# A minibinder against a ParE-like toxin, read round by round

One arginine stands out on this target: it sits at the start of a helix, its long, positively charged side chain within reach of a binder loop. Around it lie an exposed strand edge with greasy and aromatic side chains, and a helix face rich in acidic residues. The target is the ParE-like toxin domain-containing protein, the toxin half of a bacterial type II toxin-antitoxin system. The binder is a 70-residue minibinder. Structures and binding outcomes here all come from a structure prediction model, not from measurement, and real binding may differ.

Target sequence: MSEEQNEKKIEVYQTRRFAKALDKLSEALQAIVEDEIDTIVANPTIGEQKRGDLSFLRVHKFQLNNRLTLLGYSWVEDKLELYLLSVGPHENFYQQQKQHRKADLTLIG

Starting binder, the first baseline: MRVIEDRENGRIRIIYDDGDEAEIVFRRLPDGRYRMRVIPLTEDDRILYKYPTVVDEETFRREPLEIINR

A model of the two together, with the target as the first chain:
Amino acid sequence: MSEEQNEKKIEVYQTRRFAKALDKLSEALQAIVEDEIDTIVANPTIGEQKRGDLSFLRVHKFQLNNRLTLLGYSWVEDKLELYLLSVGPHENFYQQQKQHRKADLTLIG
Amino acid sequence: MRVIEDRENGRIRIIYDDGDEAEIVFRRLPDGRYRMRVIPLTEDDRILYKYPTVVDEETFRREPLEIINR
């Protein structure tokens, strides 16, 4: 167990839309998403980094209530900052992230 | 900033000077730590919230408002 990992703490942030999406889930489903967030925090590069105009975006896929669910986030390694941007079903997910791109880039810096 | 606490129901409401509002919903875990969530109460997508994780009781009692950072 490395104590050096405990000295460098990742700061985790969330957008309004991420927080609202999480709040709409039942407590049991929230716990599943929270576990997946813990997985991302332990390994921020686990999500597939997208390309082009979504290159800021990484996507982690998991099952939620027997449905493929995507969690969109950005990992800023040099600042140790993780930005939770969106969570929802695969349908229209990437088009929704394109619609939020300008706002998300402003929030990330 | 105005803080309205309803700890009996596991809620803390925060009203920021710029008119934004958020609510922390929290519950105590079996191990004595607290899991918290932020519920945004306004529609402003330009606002970023800290994602509060699981914290120990000392951290929760000392500075719960540090958990919500803008």

The arginine is the target's Arg16. In the starting model the binder approached it with Pro40, Thr42, Glu43, Asp45 and Tyr49. Nearby, binder residues 48 to 51 ran along the target's strand residues Val12 to Gln14, while Arg35 and Arg37 faced the acidic helices.

## 1. L48G

Leu48 sits in the binder's long loop. Its side chain packed against the target's Tyr13, Gln14, Thr15, Tyr83 and Leu107, a largely greasy pocket. The swap to glycine removed that side chain entirely. With L48G introduced into the binder, binding to the target was predicted to weaken, and the baseline stayed as it was. The model did not place Gly48 with confidence, so its new contacts can't be read. The likely reason is the lost hydrophobic bulk.

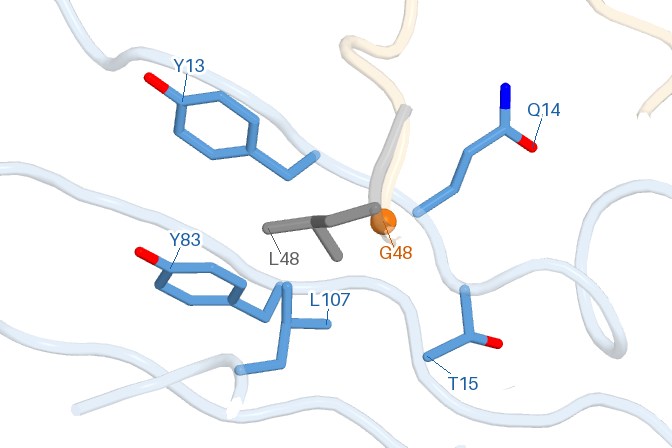
L48G in close-up, with the old side chain in gray, the new residue in orange and the target's Tyr13, Gln14, Thr15, Tyr83 and Leu107 in blue. In every panel, a dashed line is a polar contact in that particular model; only those that persist from model to model count as bonds in the text.

## 2. Y51I

Tyr51, three residues along the same loop, paired backbone to backbone with the target's Val12. Its ring lay against Val12, Tyr13, Gln14, Ile37 and Leu84. The swap to isoleucine kept a greasy side chain but gave up the ring and its hydroxyl. Tried on the baseline, Y51I made binding drop, per the model, and it was not kept. The position of Ile51 was too uncertain to list contacts. A smaller, non-aromatic side chain probably covered less of this broad patch.

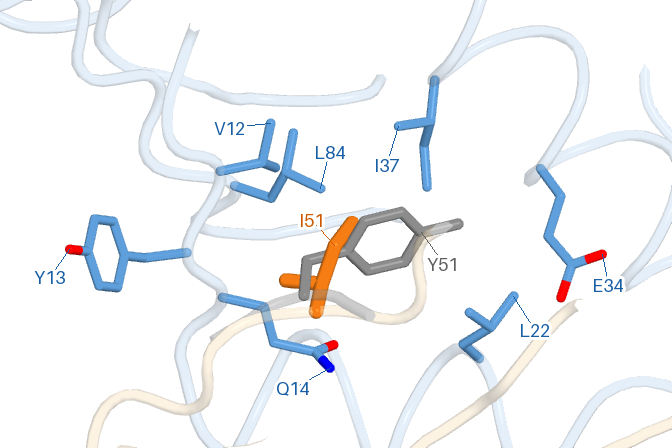
Y51I in close-up, with target residues including Val12, Tyr13, Gln14, Ile37 and Leu84.

## 3. T53V

Thr53 lies further along the loop and had no steady contact with the target. Valine is almost the same size but lacks the hydroxyl. As for T53V on this binder, it was predicted to bind the target more tightly, and Val53 joined the baseline. It made no steady target contact either, so the contacts don't explain the gain.

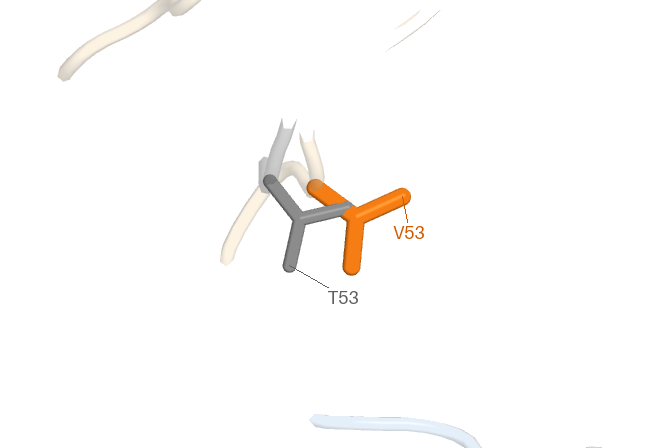
T53V in close-up, where no target residue is close enough to be drawn.

## 4. E43D and V54P

Two swaps came together. Glu43, in the loop near the target's Arg16, touched that arginine only lightly in this baseline, and Val54 had no steady target contact. Aspartate keeps the negative charge on a shorter side chain; proline stiffens the backbone. With E43D and V54P introduced into the binder, binding to the target was predicted to improve, and both were carried forward. Asp43 still made only light contact with Arg16, and Pro54 made none that held. The contacts neither explain the gain nor say which swap brought it.

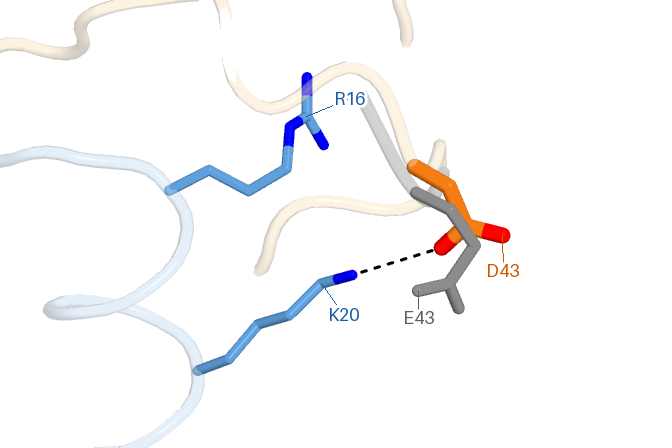
E43D in close-up, with the target's Arg16 and Lys20.

## 5. R35Y and V38A

Arg35 sits on a binder strand facing a target helix, where it packed against Glu34 and formed salt bridges with Glu34 and Asp38. Val38, on the same strand, brushed Gln14 and Ala19. The pair of swaps put a neutral ring at 35 and trimmed the side chain at 38. Tried together, R35Y and V38A made binding drop sharply, per the model, and the baseline was kept. Neither new residue was placed with confidence. Losing a positive charge opposite two acids is a plausible cause, though the swap at 38 may have contributed.

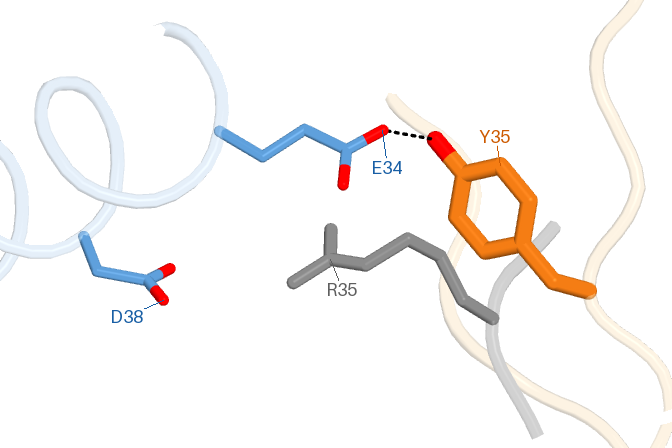
R35Y in close-up, with the target's Glu34 and Asp38.

## 6. F26Y and I39V

Phe26, on a binder strand, had no steady target contact; Ile39, on the next strand, packed against the target's Asp23. Both swaps were mild: one added a hydroxyl, the other removed a single carbon. As for F26Y and I39V on this binder, the pair was predicted to bind the target more tightly, and both entered the baseline. Val39 still packed against Asp23, and Tyr26 still had no steady contact. Nothing at the interface accounts for the gain, and the two swaps can't be separated.

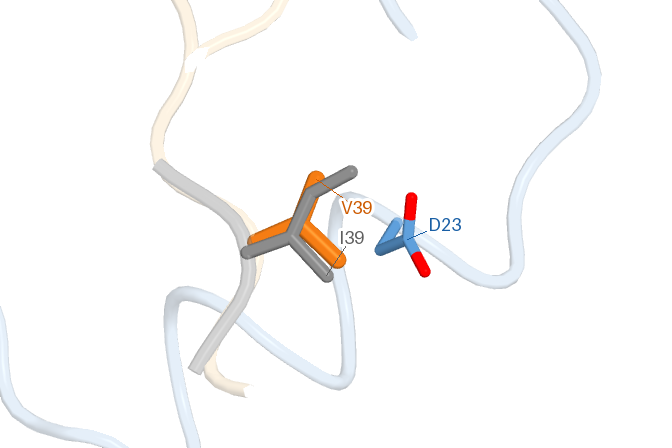
I39V in close-up, with the target's Asp23.

## 7. L48G on the updated baseline

The glycine swap was run again, now on a binder carrying the changes at 26, 39, 43, 53 and 54. Leu48 still filled the same pocket of Tyr13, Gln14, Thr15, Tyr83 and Leu107. With L48G introduced into the binder, binding to the target was predicted to weaken, and the leucine stayed. This time the glycine was placed, with only slight contact to Gln14 and Leu107. That fits a loss of hydrophobic packing.

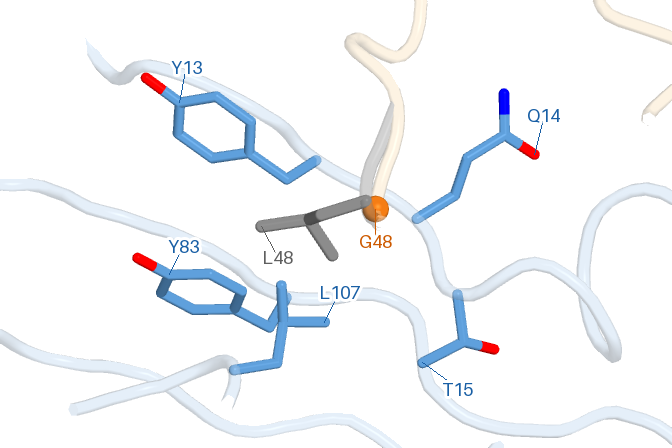
L48G in close-up on the updated baseline, with the target's Tyr13, Gln14, Thr15, Tyr83 and Leu107.

## 8. D20T

Asp20, on a binder strand, had no steady contact with the target. Threonine removes its negative charge and keeps a small polar side chain. Tried on the baseline, D20T made binding rise, per the model, and it was carried forward. Thr20 had no steady contact either, so the interface offers no explanation.

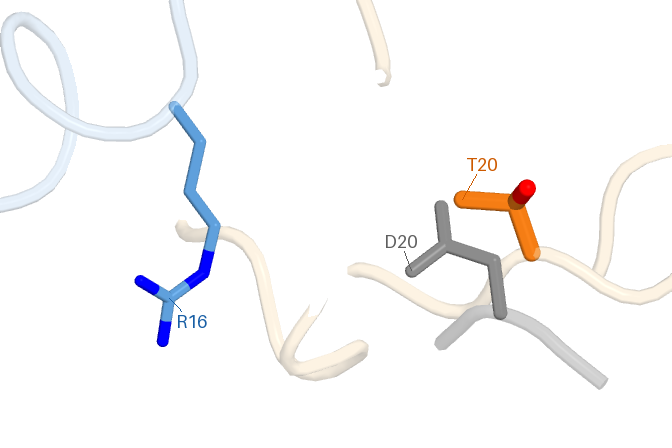
D20T in close-up, with the target's Arg16.

## 9. L48G with Thr20 in place

The same swap at Leu48 came round once more, against the same five target neighbors. As for L48G on this binder, it was predicted to bind the target much more loosely, and the baseline held. Gly48 only grazed Gln14, Thr15 and Leu107. The binder's Arg70 gained hydrogen bonds to Tyr83 and to the backbone of Leu107, but Asp45 lost its salt bridge with Arg16. The new polar contacts apparently didn't make up for the missing leucine.

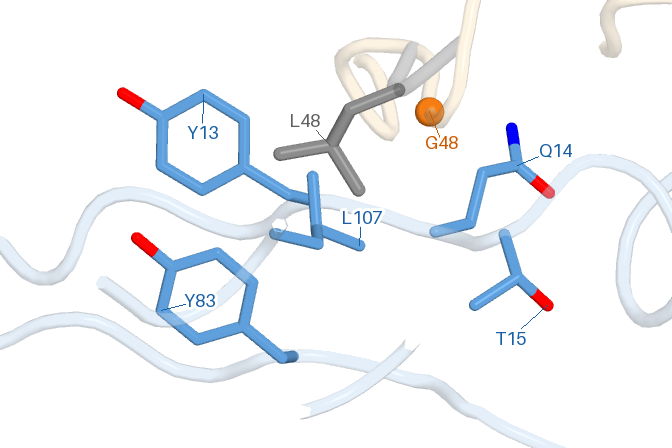
L48G in close-up on the baseline with Thr20, with the target's Tyr13, Gln14, Thr15, Tyr83 and Leu107.

## 10. K50P

Lys50, in the loop, formed a salt bridge with the target's Glu11, packed against Tyr13 and hydrogen-bonded to Gln14 through its backbone. Proline has neither the length nor the charge of lysine. With K50P introduced into the binder, binding to the target was predicted to weaken, and the lysine stayed. The backbone bond to Gln14 survived, while the contacts with Glu11 and Tyr13 were gone. The lost side chain is the likely cause.

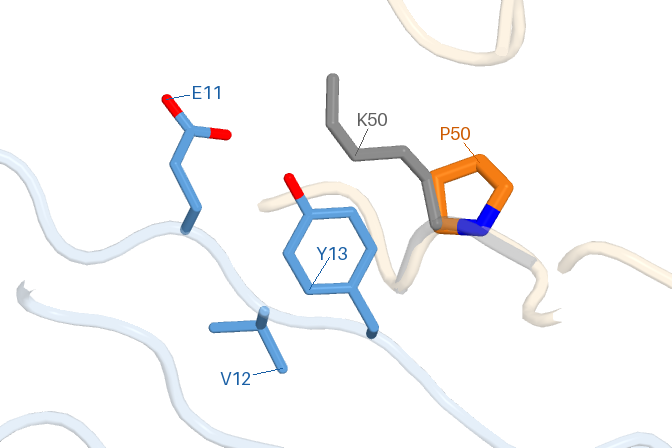
K50P in close-up, with the target's Glu11, Val12 and Tyr13.

## 11. I47G

Ile47, just before Leu48, made light contact with the target's Thr15 and Arg16. Glycine removes its side chain and loosens the loop. Tried on the baseline, I47G made binding drop, per the model, and it was not kept. Gly47 gained a backbone-to-backbone hydrogen bond with Arg16, but the neighboring Asp45 lost its salt bridge to that arginine. Losing that charge pair may have cost more than the new bond returned.

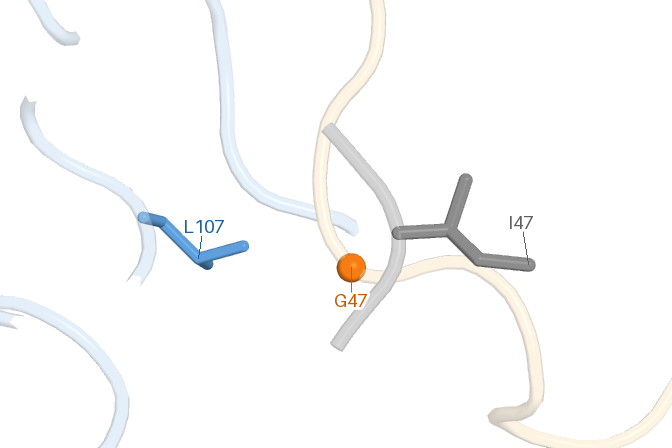
I47G in close-up, with the target's Leu107.

## 12. V53F

Val53, the residue brought in earlier, still had no steady target contact. Phenylalanine is much larger and aromatic. As for V53F on this binder, it was predicted to bind the target more tightly, and Phe53 became part of the baseline. The ring packed against the target's Val12 and Val41, and the binder's Asn69 now packed against Tyr13. A larger greasy side chain probably reached a hydrophobic patch that valine could not.

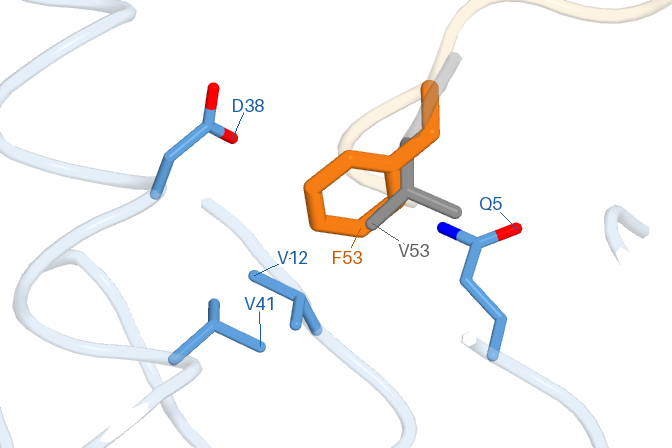
V53F in close-up, with the target's Gln5, Val12, Asp38 and Val41.

## 13. I47G and K50P

Two earlier swaps were now combined. In this baseline Ile47 brushed Arg16, while Lys50 packed against Tyr13 and kept its backbone bond to Gln14. With I47G and K50P introduced into the binder, binding to the target was predicted to weaken greatly, and neither was kept. Gly47 made slight contact with Gln14, Thr15, Arg16 and Leu107, and Pro50 kept only the bond to Gln14. Arg35 gained a salt bridge with Asp38, but Asp45 lost its own with Arg16, and Asn69 came away from Tyr13. Two missing side chains in one loop plausibly explain the fall, though their shares can't be told apart.

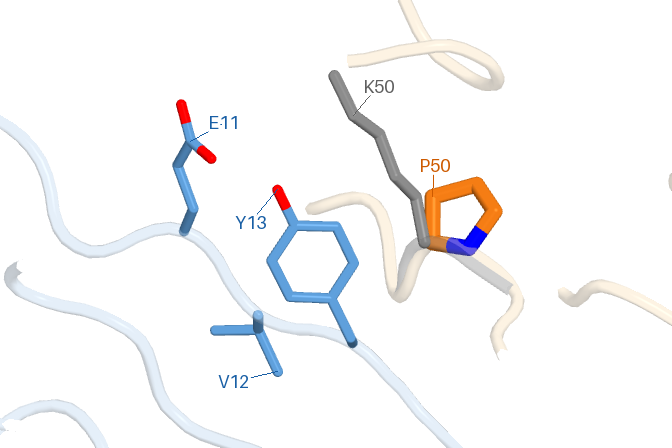
K50P in close-up, from the round pairing it with I47G, with the target's Glu11, Val12 and Tyr13.

## 14. Y49G

Tyr49 paired backbone to backbone with the target's Gln14 and laid its side chain against Arg16. Glycine keeps the backbone and drops the ring. Tried on the baseline, Y49G made binding drop sharply, per the model, and the tyrosine stayed. The pairing with Gln14 held. Lys50 regained its salt bridge with Glu11, Phe53 packed against Ile37 and Arg70 against Tyr13, yet Asp45 lost its salt bridge with Arg16, and Leu48 let go of Tyr13 and Tyr83. The missing bulk at 49 probably unsettled the surrounding loop.

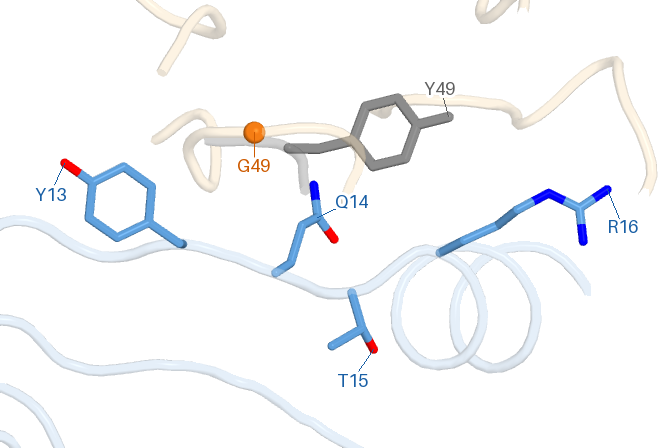
Y49G in close-up, with the target's Tyr13, Gln14, Thr15 and Arg16.

## 15. L48I and Y49F

This round made two gentle swaps in the same loop. Leu48 packed against Tyr13, Thr15, Tyr83 and Leu107; Tyr49 had its backbone pairing with Gln14 and its packing on Arg16. Isoleucine reshapes the first side chain, and phenylalanine only removes a hydroxyl from the second. As for L48I and Y49F on this binder, the pair was predicted to bind the target just like the baseline, which was left unchanged. Ile48 kept most of the pocket, and Phe49 kept the backbone pairing but not the packing on Arg16. Arg70 gained contacts with Tyr13, Tyr83 and Leu107, while Phe53 lost Val41 and Asn69 lost Tyr13. Similar size and greasiness probably explain the even result.

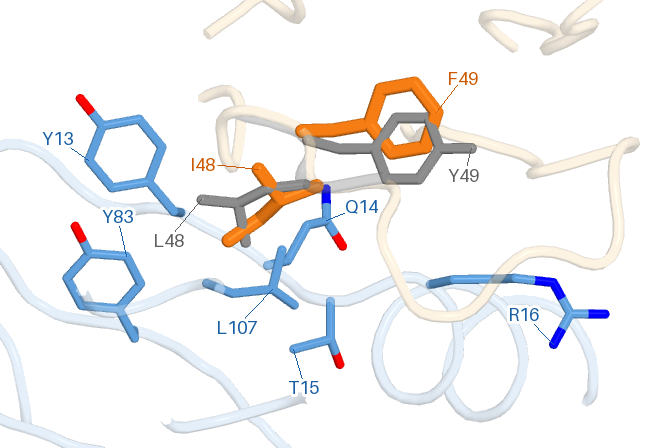
L48I and Y49F in close-up, with the target's Tyr13, Gln14, Thr15, Arg16, Tyr83 and Leu107.

## 16. F53M

Phe53 packed against the target's Val12 and Val41. Methionine is also long and greasy, but flexible and not aromatic. With F53M introduced into the binder, binding to the target was predicted to stay about the same, and Phe53 remained. Met53 touched the same two valines. Elsewhere, salt bridges appeared from Arg35 to Asp38 and from Lys50 to Glu11, and Tyr51 packed on Tyr13, while Arg37 lost its hydrogen bond to Gln30 and Asn69 its contact with Tyr13. Hydrophobic reach, rather than aromaticity, seems to be what counts here.

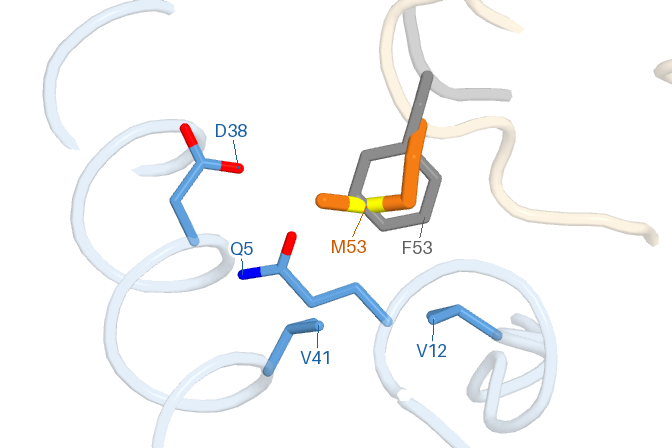
F53M in close-up, with the target's Gln5, Val12, Asp38 and Val41.

## 17. R35Y and V38P

Arg35 still packed against Glu34 and formed a salt bridge with it, and Val38 lightly touched Gln14 and Ala19. Tyrosine returned at 35, this time with proline at 38. Tried together, R35Y and V38P made binding drop sharply, per the model, and the baseline was kept. Tyr35 still packed on Glu34 but without the salt bridge, and Pro38 packed on Gln14. Arg37 lost its packing on Gln30, Val39 on Asp23 and Asn69 on Tyr13. The missing positive charge is again a likely factor, with proline in a strand a possible second one.

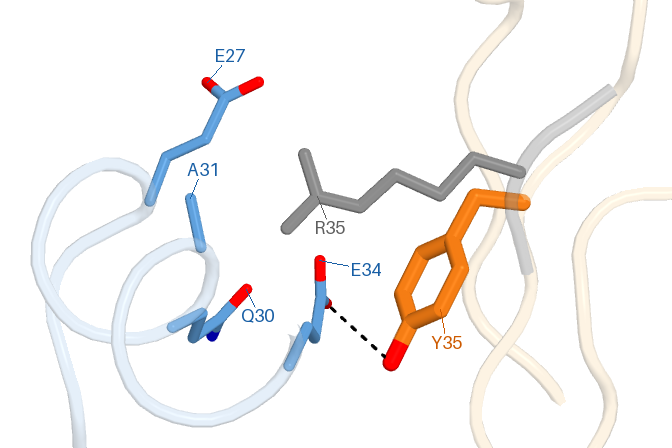
R35Y in close-up, with the target's Glu27, Gln30, Ala31 and Glu34.

## 18. T42W

Thr42 reached the target's Arg16 through a backbone hydrogen bond. Tryptophan puts a very large ring on a residue whose side chain made no listed contact. As for T42W on this binder, it was predicted to bind the target much more loosely, and the threonine stayed. The backbone bond persisted; the only listed loss was Asn69's packing on Tyr13, which had also vanished in rounds without a predicted fall. The contacts therefore don't explain the result, though the ring's sheer bulk may have been hard to fit.

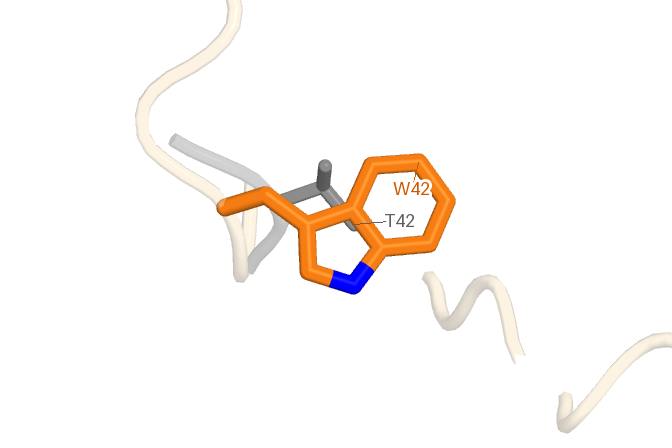
T42W in close-up, where no target residue is close enough to be drawn.

## The final design

The best design was the baseline left by the V53F round, carrying D20T, F26Y, I39V, E43D, T53F and V54P relative to the start. It was predicted to bind far better than the starting binder, with a confidently modelled interface.

Final binder: MRVIEDRENGRIRIIYDDGTEAEIVYRRLPDGRYRMRVVPLTDDDRILYKYPFPVDEETFRREPLEIINR

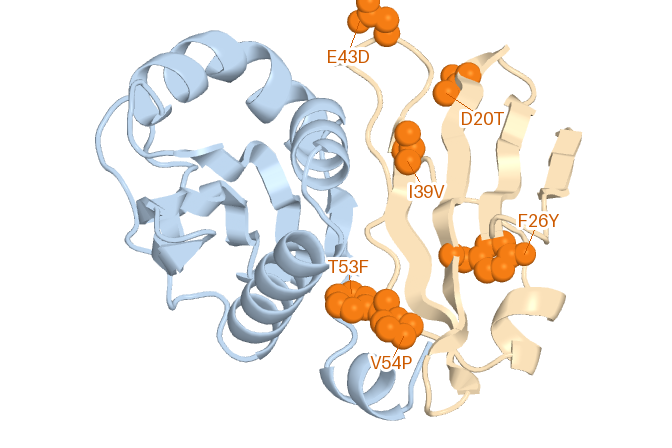
The whole final complex, with the target in pale blue, the binder in pale orange and the side chains that differ from the start as orange spheres.

## What this target wants from a binder

The predictions favor a loop that fills the greasy surface around the target's strand edge. Position 48 needs a branched hydrophobic side chain: glycine fell short every time, while isoleucine held level alongside Y49F. Position 49 favors a large aromatic ring, with phenylalanine apparently as good as tyrosine in that same paired round. Position 51 favors tyrosine over isoleucine, and 53 a long hydrophobic side chain, either phenylalanine or methionine.

Charge matters around that patch. Lysine suits position 50, near Glu11 and Tyr13. Arginine looks important at 35, facing Glu34 and Asp38, though both tests there also changed position 38. Near Arg16, acidic residues at 43 and 45 suit the target's positive charge. Asp45 was never swapped, but its salt bridge disappeared in several of the rounds predicted to weaken binding.

What to avoid, on these predictions, is glycine at 47, 48 or 49, proline at 50, and a bulky ring at 42. The gains from D20T, T53V and the two paired rounds came without any new contact to explain them, so they are better treated as features of this binder than as rules for the target.